# Side-chain replacements in a minibinder against a putative nickel-responsive regulator

The starting design is an 85-residue minibinder that lies across a β-sheet of the putative nickel-responsive regulator from Trichlorobacter lovleyi. All structures and outcomes described here are computational predictions, not measurements.

Target sequence: MGDITRFGISIDSDLLDSFDRLITRKGYQNRSEAIRDLIRATIVEEKMDAGHEEMVGTVTMVYNHHVRDLADKLTEHQHQHHHQVISALHVHLDAHNCLEVLVLKGSSAEIKQIADELLGVKGVKHGKLFLTSATPEHH

Starting binder: SLKDRIKDTVKEVVEAIAKIFGGEEEKEKVYNKEVEVYDEKEGKEYEVSFKELIEMAENGEIESFEEFLDILFQLISKVLKELLQ

Predicted complex (target, then binder):
């Protein structure tokens, strides 16, 4: 909640200089901003590495199905990953656009890769990935 | 019509989600599941289900298909999150 803890660290000067140059290139305003993001990222990586447990995720997208390369590429991606695709919803929204929802299973790395490939295709709109553990959680 | 497009889309979405979670018997559970969505026009959150989304469309409360899609994306994501957990 609004609680802030301040702390100091001892760090090699050359290492800190390298870090400062890196975070400047990445567009961070200050060290604290960058360090908070690193801490969050490390915690997320630890959760993902706790086991290669199977996860479930969804990718929701809208795309123009008359763009020949786009429709073919999306179809090819789904065929390439058919082991991970549990289910799919496909709806024609109008003469030009489709809504597609894919339900995926696999490791977080596999699901993220599939989602990145699909949502990174030029012409895909409103793309969103949701990822969750296959193990139920309370909360 | 806009109302008919919305109702057809919601029906297909609910059927697909229900199929993931056990098929036809889960359809009513999915249809009635309430989740919190953010309304950018009003700047506030409200709870809605797929059933209520159809009622909003029937009452003329949804003015465009794009507005419907903004609500629908949130609804799909949050219903799936709650049912998968």
């Amino acid at each position: 909640m609004g609680d802030i803890t301040r702390f100091g660290i001892s760090i090699d000067s050359d290492l800190l200089d390298s870090f400062d140059r890196l975070i400047t290139r990445k567009g961070y305003q200050n060290r604290s901003e960058a360090i908070r993001d690193l801490i969050r990222a490390t915690i997320v990586e630890e959760k993902m590495d706790a086991g290669h447990e199977e996860m479930v995720g969804t990718v929701t997208m809208v795309y123009n199905h008359h763009v020949r390369d786009l429709a073919d590429k999306l179809t090819e991606h789904q065929h390439q990953h058919h082991h991970q695709v549990i289910s799919a919803l496909h709806v024609h929204l109008d003469a030009h656009n489709c809504l597609e929802v894919l339900v995926l299973k696999g490791s977080s790395a596999e699901i993220k890769q599939i989602a990145d490939e699909l949502l990174g295709v030029k012409g895909v709109k409103h793309g969103k990935l949701f990822l969750t553990s296959a193990t139920p959680e309370h909360h | 019509s806009l109302k008919d497009r919305i109702k057809d889309t919601v029906k297909e979405v609910v059927e697909a989600i229900a199929k993931i979670f056990g098929g036809e018997e889960e359809k009513e559970k999915v249809y009635n599941k309430e989740v919190e969505v953010y309304d950018e026009k009003e700047g506030k959150e409200y709870e809605v289900s797929f059933k209520e989304l159809i009622e909003m469309a029937e009452n003329g409360e949804i003015e465009s298909f794009e507005e419907f899609l903004d609500i629908l994306f949130q609804l799909i994501s949050k219903v799936l999150k709650e049912l998968l957990q």

Two binder helices form the interface. In helix 1, E12, A16 and I20 rest on target V91, L89 and S87, respectively. In helix 4, F65 and L69 meet target L93, while F73 sits against target T60, V62, L99 and H126. Further along that helix, I76 contacts target V101, L80 target T58, and L84 target V56.

Each variant is compared with the parent sequence, the best design up to that point. Replacements always refer to binder residues.

## 1. F65->L, E66->H and Q85->W

In helix 4, F65 rests on target L93 and E66 grazes target H126. The terminal Q85 lightly touches target T132, P136 and E137. The variant is predicted to match the parent sequence, which is retained.

L65 only brushes target L93 and H66 has no stable partner, while W85 lies against target V56, A134 and P136. Binder R5 also reaches target D94. Gains and losses may cancel, but their separate effects are unresolved.

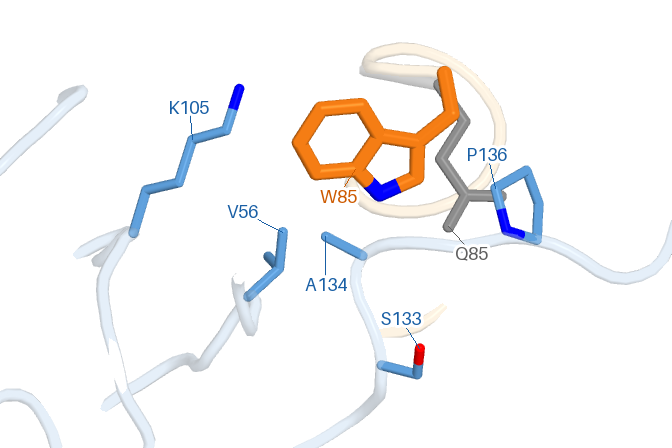
Q85->W near target V56, A134 and P136, with the old side chain gray, the new one orange and target residues blue. Only one of the repeated predictions is pictured each time, with dashes for its possible hydrogen bonds; a bond that most other predictions lack is treated as absent in the text.

## 2. V14->A

V14, in helix 1, makes no lasting contact with the target. The replacement has essentially no effect on predicted binding and is not kept. A14 is equally uninvolved, so trimming this side chain probably removes nothing the interface uses.

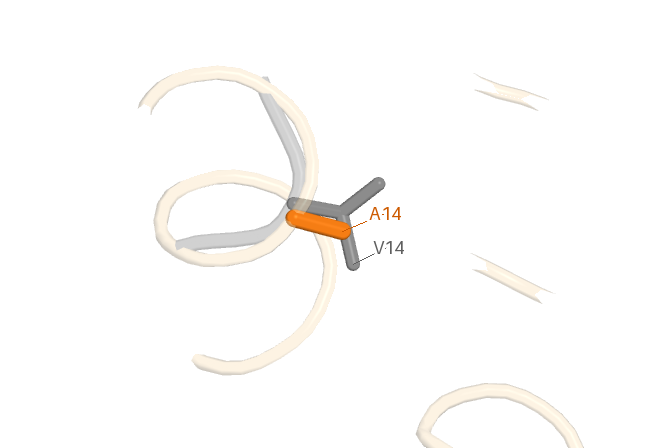
V14->A, with no target residue close enough to be drawn.

## 3. F65->G

This replacement removes the helix 4 aromatic ring that lies on target L93. The modelled grip neither tightens nor loosens appreciably, and the parent sequence stands.

G65 loses the contact, but binder T9 now meets target L93 and binder D70 forms a salt bridge with target K128. These may compensate. With both leucine and glycine tolerated, the ring appears dispensable.

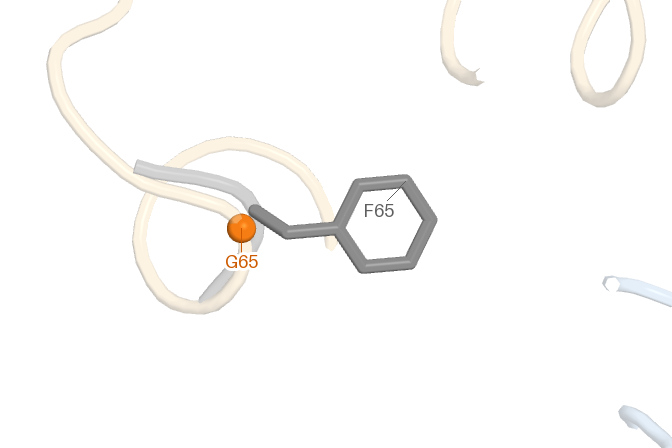
F65->G, with no target residue nearby to draw.

## 4. E45->V

E45 lies in binder strand 2 and has no regular target partner. The variant is predicted to perform about as well as the parent sequence and is set aside. V45 also finds no partner. The pose shifts and binder F65 leaves target L93, again suggesting that this contact contributes little.

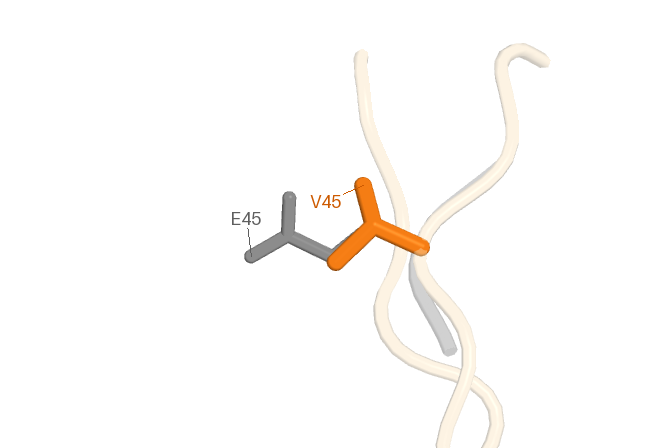
E45->V, with no target residue within drawing range.

## 5. L72->V

L72, in helix 4, just reaches target L99. Predicted binding is about unchanged, and L72 stays. The shorter valine loses that touch, but the pose moves and binder I76 meets target L99, possibly covering the same nonpolar surface.

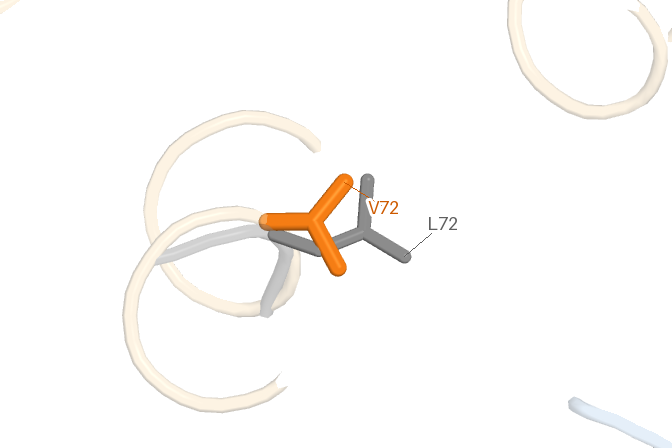
L72->V, with no target residue near enough to appear.

## 6. E12->D, A16->E and I20->M

These helix 1 residues rest on target V91, L89 and S87, respectively. The modelled grip tightens, and the variant becomes the parent sequence with all three replacements.

D12 and E16 keep their predecessors' partners, while M20 extends across target S87, A88 and L89. The pose shifts, and binder T9 gains target L93. Helix 1 may now fit the strand more closely, although no single replacement can be credited.

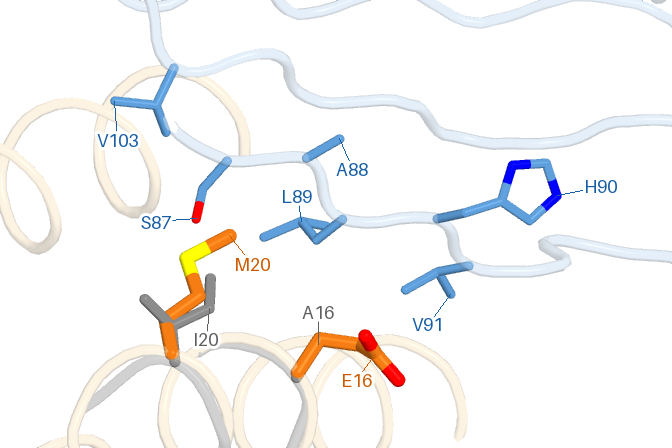
I20->M and A16->E beside target S87, A88, L89 and V91.

## 7. L84->E

L84, at the end of helix 4, lightly contacts target V56 and V103. The variant is predicted to underperform the parent sequence and is discarded.

Its placement on the target is uncertain, so new contacts cannot be assigned. A plausible cause is the cost of stripping water from a carboxylate beside valines, which offer no polar partner.

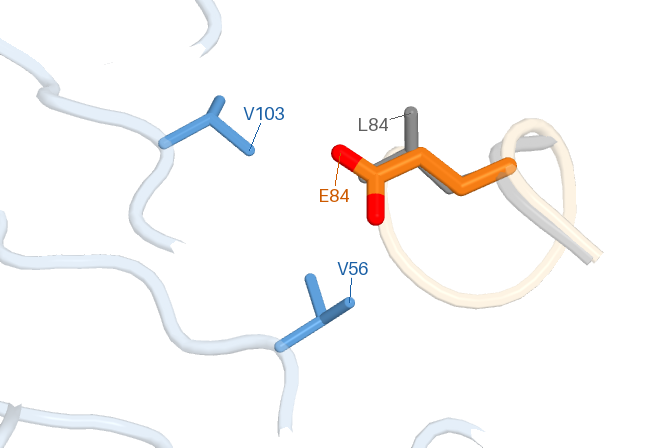
L84->E shown against target V56 and V103.

## 8. G43->D

G43, in binder strand 2, grazes target R25. The prediction is for little change in binding, and glycine is retained. Although aspartate could in principle pair with arginine, D43 forms no persistent contact with the target.

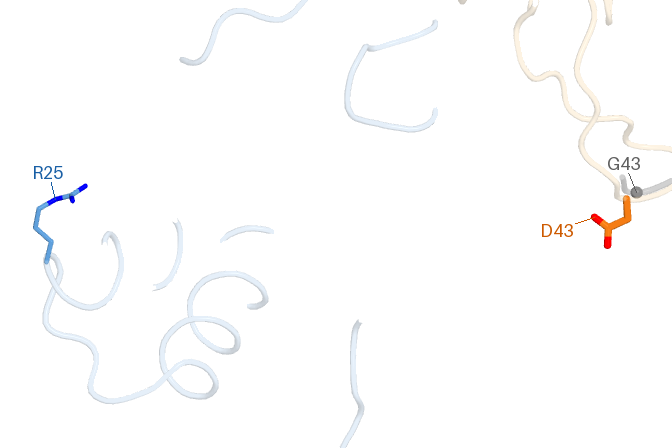
G43->D near target R25.

## 9. T9->I

T9, in helix 1, rests against target L93. The computed grip stays about the same, so the replacement is not adopted. I9 keeps the contact, and binder I17 gains target L89. Both threonine and isoleucine are β-branched, and either seems adequate here.

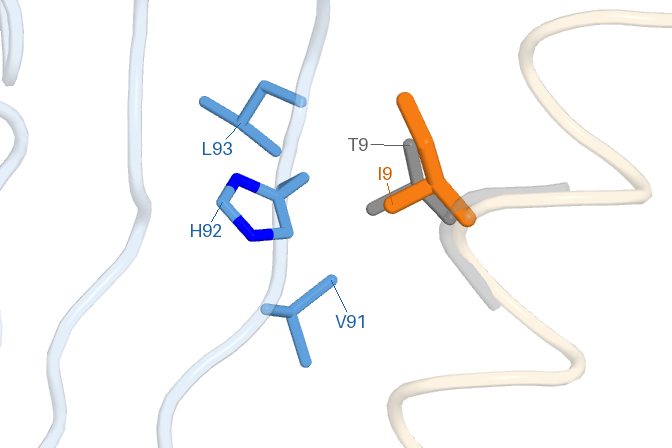
T9->I beside target V91, H92 and L93.

## 10. E66->D

In the current parent sequence, E66 of helix 4 lies against target H126 and hydrogen-bonds to it. The variant is predicted to equal the parent sequence, and E66 remains. The shorter aspartate keeps the hydrogen bond but loses the packing, which suggests that the packing adds little.

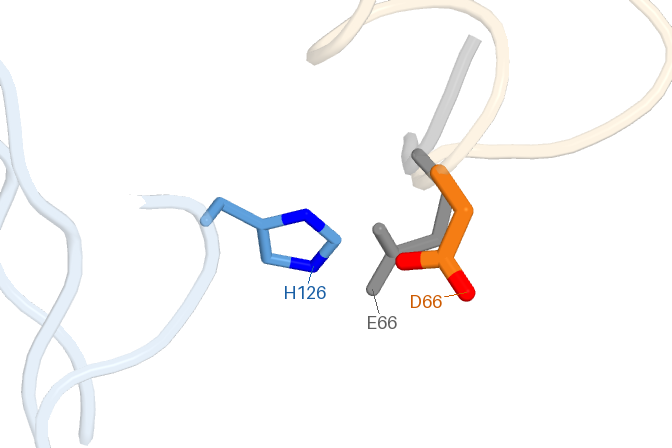
E66->D next to target H126.

## 11. L80->I

L80, in helix 4, contacts target T58. The replacement enhances predicted binding and is carried forward.

I80 lies against target V103 instead, and binder M20 now reaches that valine too. Moving the side-chain branch closer to the backbone preserves size and hydrophobicity, but apparently lets both helices close around this nonpolar spot.

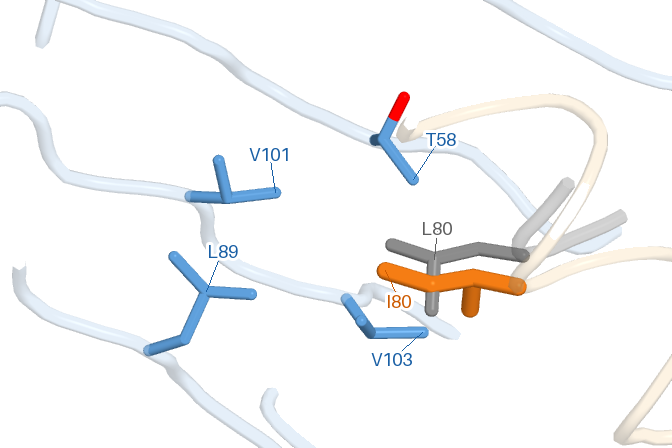
L80->I among target T58, L89, V101 and V103.

## 12. M20->R

M20, in helix 1, spans target S87, A88, L89 and V103. The modelled grip is about as firm as before, and methionine is kept. R20 gives up that packing and hydrogen-bonds to the backbone of target A88. The polar interaction may offset the lost nonpolar contact.

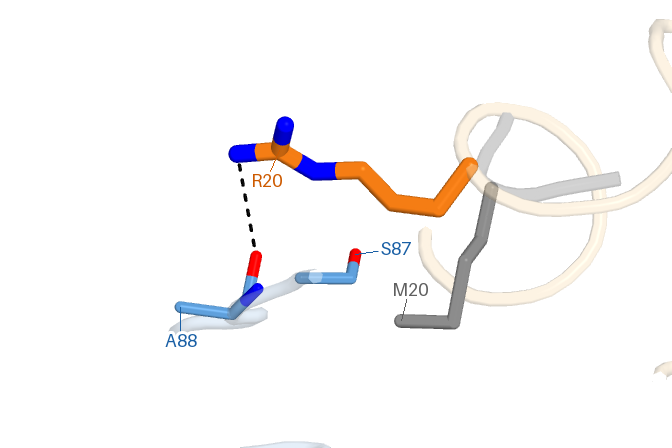
M20->R near target S87 and A88.

## 13. E16->V

E16, in helix 1, rests on target L89. The variant is predicted to fall below the parent sequence and is dropped.

V16 still meets target L89, as does binder I17, but the pose shifts and binder M20 loses target A88 and V103. Valine suits helices less well than glutamate or alanine, and its branching may disturb how helix 1 sits. A more hydrophobic side chain is not automatically a better partner for leucine.

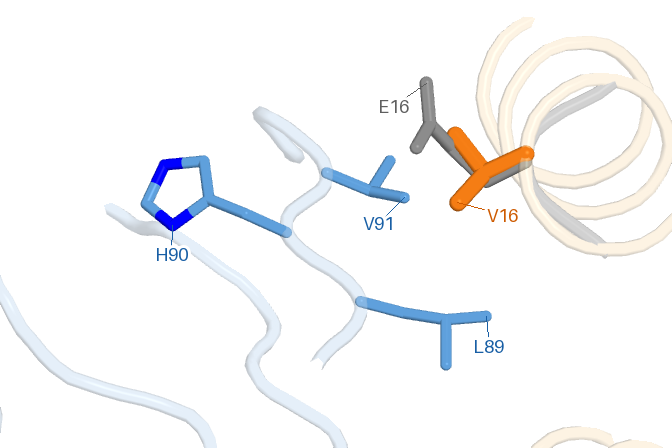
E16->V beside target L89, H90 and V91.

## 14. I80->E

I80, in helix 4, sits against target V103. Predicted binding is greatly reduced, and isoleucine stays. The variant cannot be placed reliably on the target. This site accommodates leucine and isoleucine, so the likely problem is burial of a charge against a largely nonpolar surface.

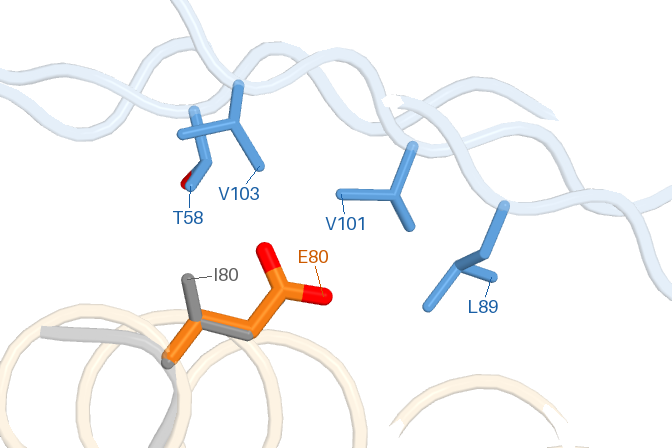
I80->E shown against target T58, L89, V101 and V103.

## 15. S77->M

S77, in helix 4, hydrogen-bonds to target T58 and contacts target F130. The modelled grip loosens, and the parent sequence is retained.

M77 has no stable target contact. The pose shifts, separating binder T9 from target L93 and binder L69 from target H126. Methionine lacks the serine hydroxyl and is probably too large for this position.

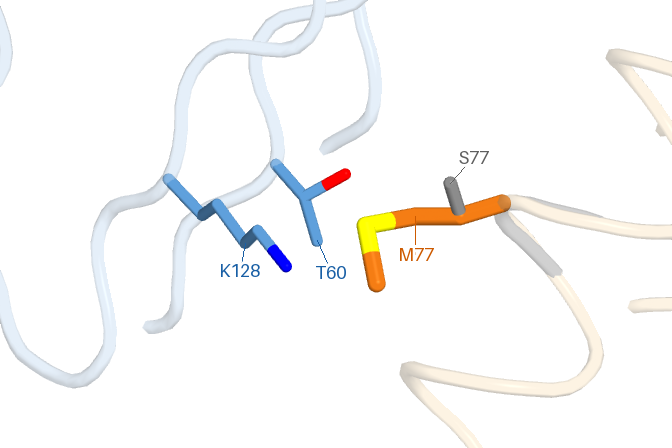
S77->M near target T60 and K128.

## 16. K81->F

K81, near the end of helix 4, contacts target T132. The variant is predicted to outperform the parent sequence by a wide margin and takes its place.

F81 covers target V56, G57 and T58 on one strand and F130, L131 and T132 on another. The rigid ring probably buries a broad patch of sheet that the flexible, charged lysine leaves mostly unused.

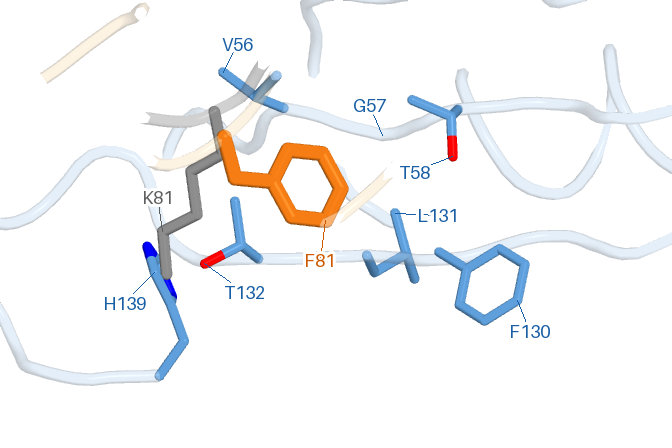
K81->F against target V56, G57, T58, F130, L131 and T132.

## 17. S77->Q

S77 hydrogen-bonds to target T58 and rests against both that residue and target F130. The replacement sharply reduces predicted binding and is rejected.

Q77 keeps only the contact with target F130. Binder V13 gains target V91, but binder T9, L69 and F73 lose target L93, H126 and F130, respectively. Since polar glutamine and nonpolar methionine both fare worse than serine, the site appears to need a small side chain, probably with a hydroxyl that can reach target T58.

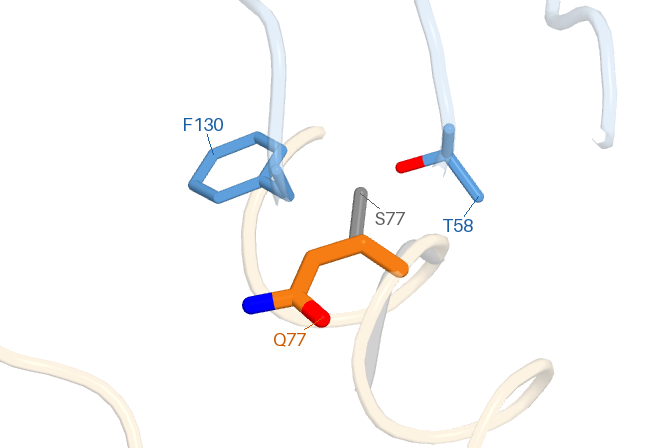
S77->Q beside target T58 and F130.

## 18. E45->V

This strand 2 replacement recurs on the updated parent sequence, where E45 still has no consistent target contact. The computed grip is essentially unaltered, and E45 is kept. V45 likewise stays unengaged, consistent with a position outside the working interface.

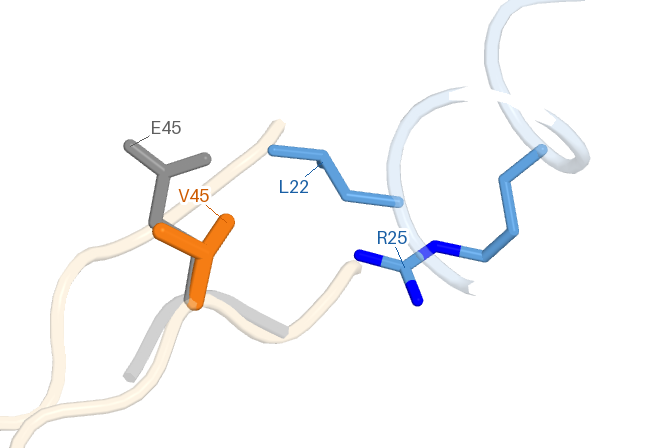
E45->V near target L22 and R25.

## 19. D70->Q, F73->W and I80->E

In helix 4, D70 has no stable partner, F73 lies against target T60, V62, L99, H126 and F130, and I80 meets target V103. The variant is predicted to fall far short of the parent sequence and is discarded.

No dependable pose emerges. I80->E is very damaging alone in variant 14 and could account for this result, leaving the effects of Q70 and W73 unknown.

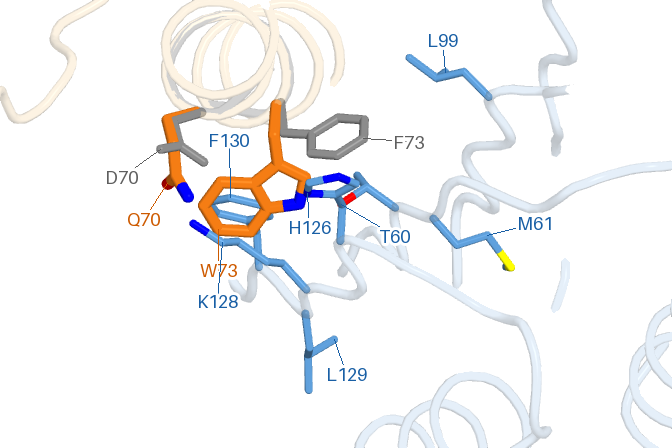
F73->W and D70->Q shown against target T60, L99, H126, K128 and F130.

## Resulting design

The best design is variant 16, which carries E12->D, A16->E, I20->M, L80->I and K81->F. It is predicted to bind far better than the starting design, and its interface is modelled with confidence.

Final binder: SLKDRIKDTVKDVVEEIAKMFGGEEEKEKVYNKEVEVYDEKEGKEYEVSFKELIEMAENGEIESFEEFLDILFQLISKVIFELLQ

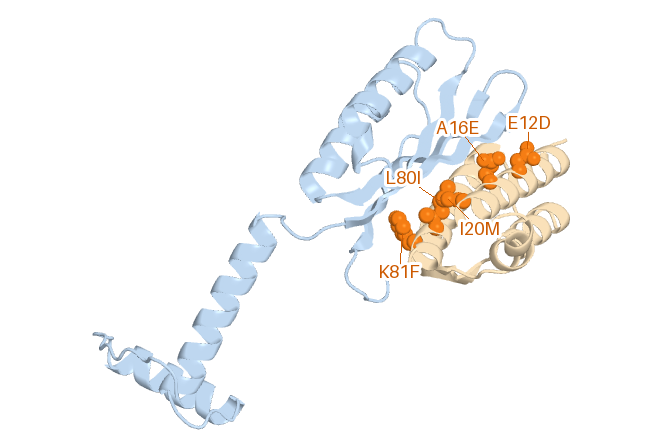
The final complex, with the target pale blue, the binder pale orange and side chains that differ from the start as orange spheres.

## What the target favors

The predictions favor close packing of binder helix 4 against the target sheet. The clearest preferences are an aromatic ring at 81 over target V56–T58 and F130–T132, isoleucine at 80 against target V103, and a small serine at 77 hydrogen-bonded to target T58. Binder F73 makes broad contact and I76 covers target V101, although neither is replaced alone. Either acidic residue at 66 can hydrogen-bond to target H126.

Along helix 1, the predictions favor D12, E16 and M20 as a set, facing target V91, L89 and S87. Arginine is tolerated at 20 and isoleucine at 9, and binder R5 adds a salt bridge to target D94 in the final model. Binder positions 14, 43, 45, 65 and 72 are insensitive to the replacements tried.

The changes to avoid, according to these predictions, are a negative charge at 80 or 84, a larger side chain at 77, and valine in place of glutamate at 16.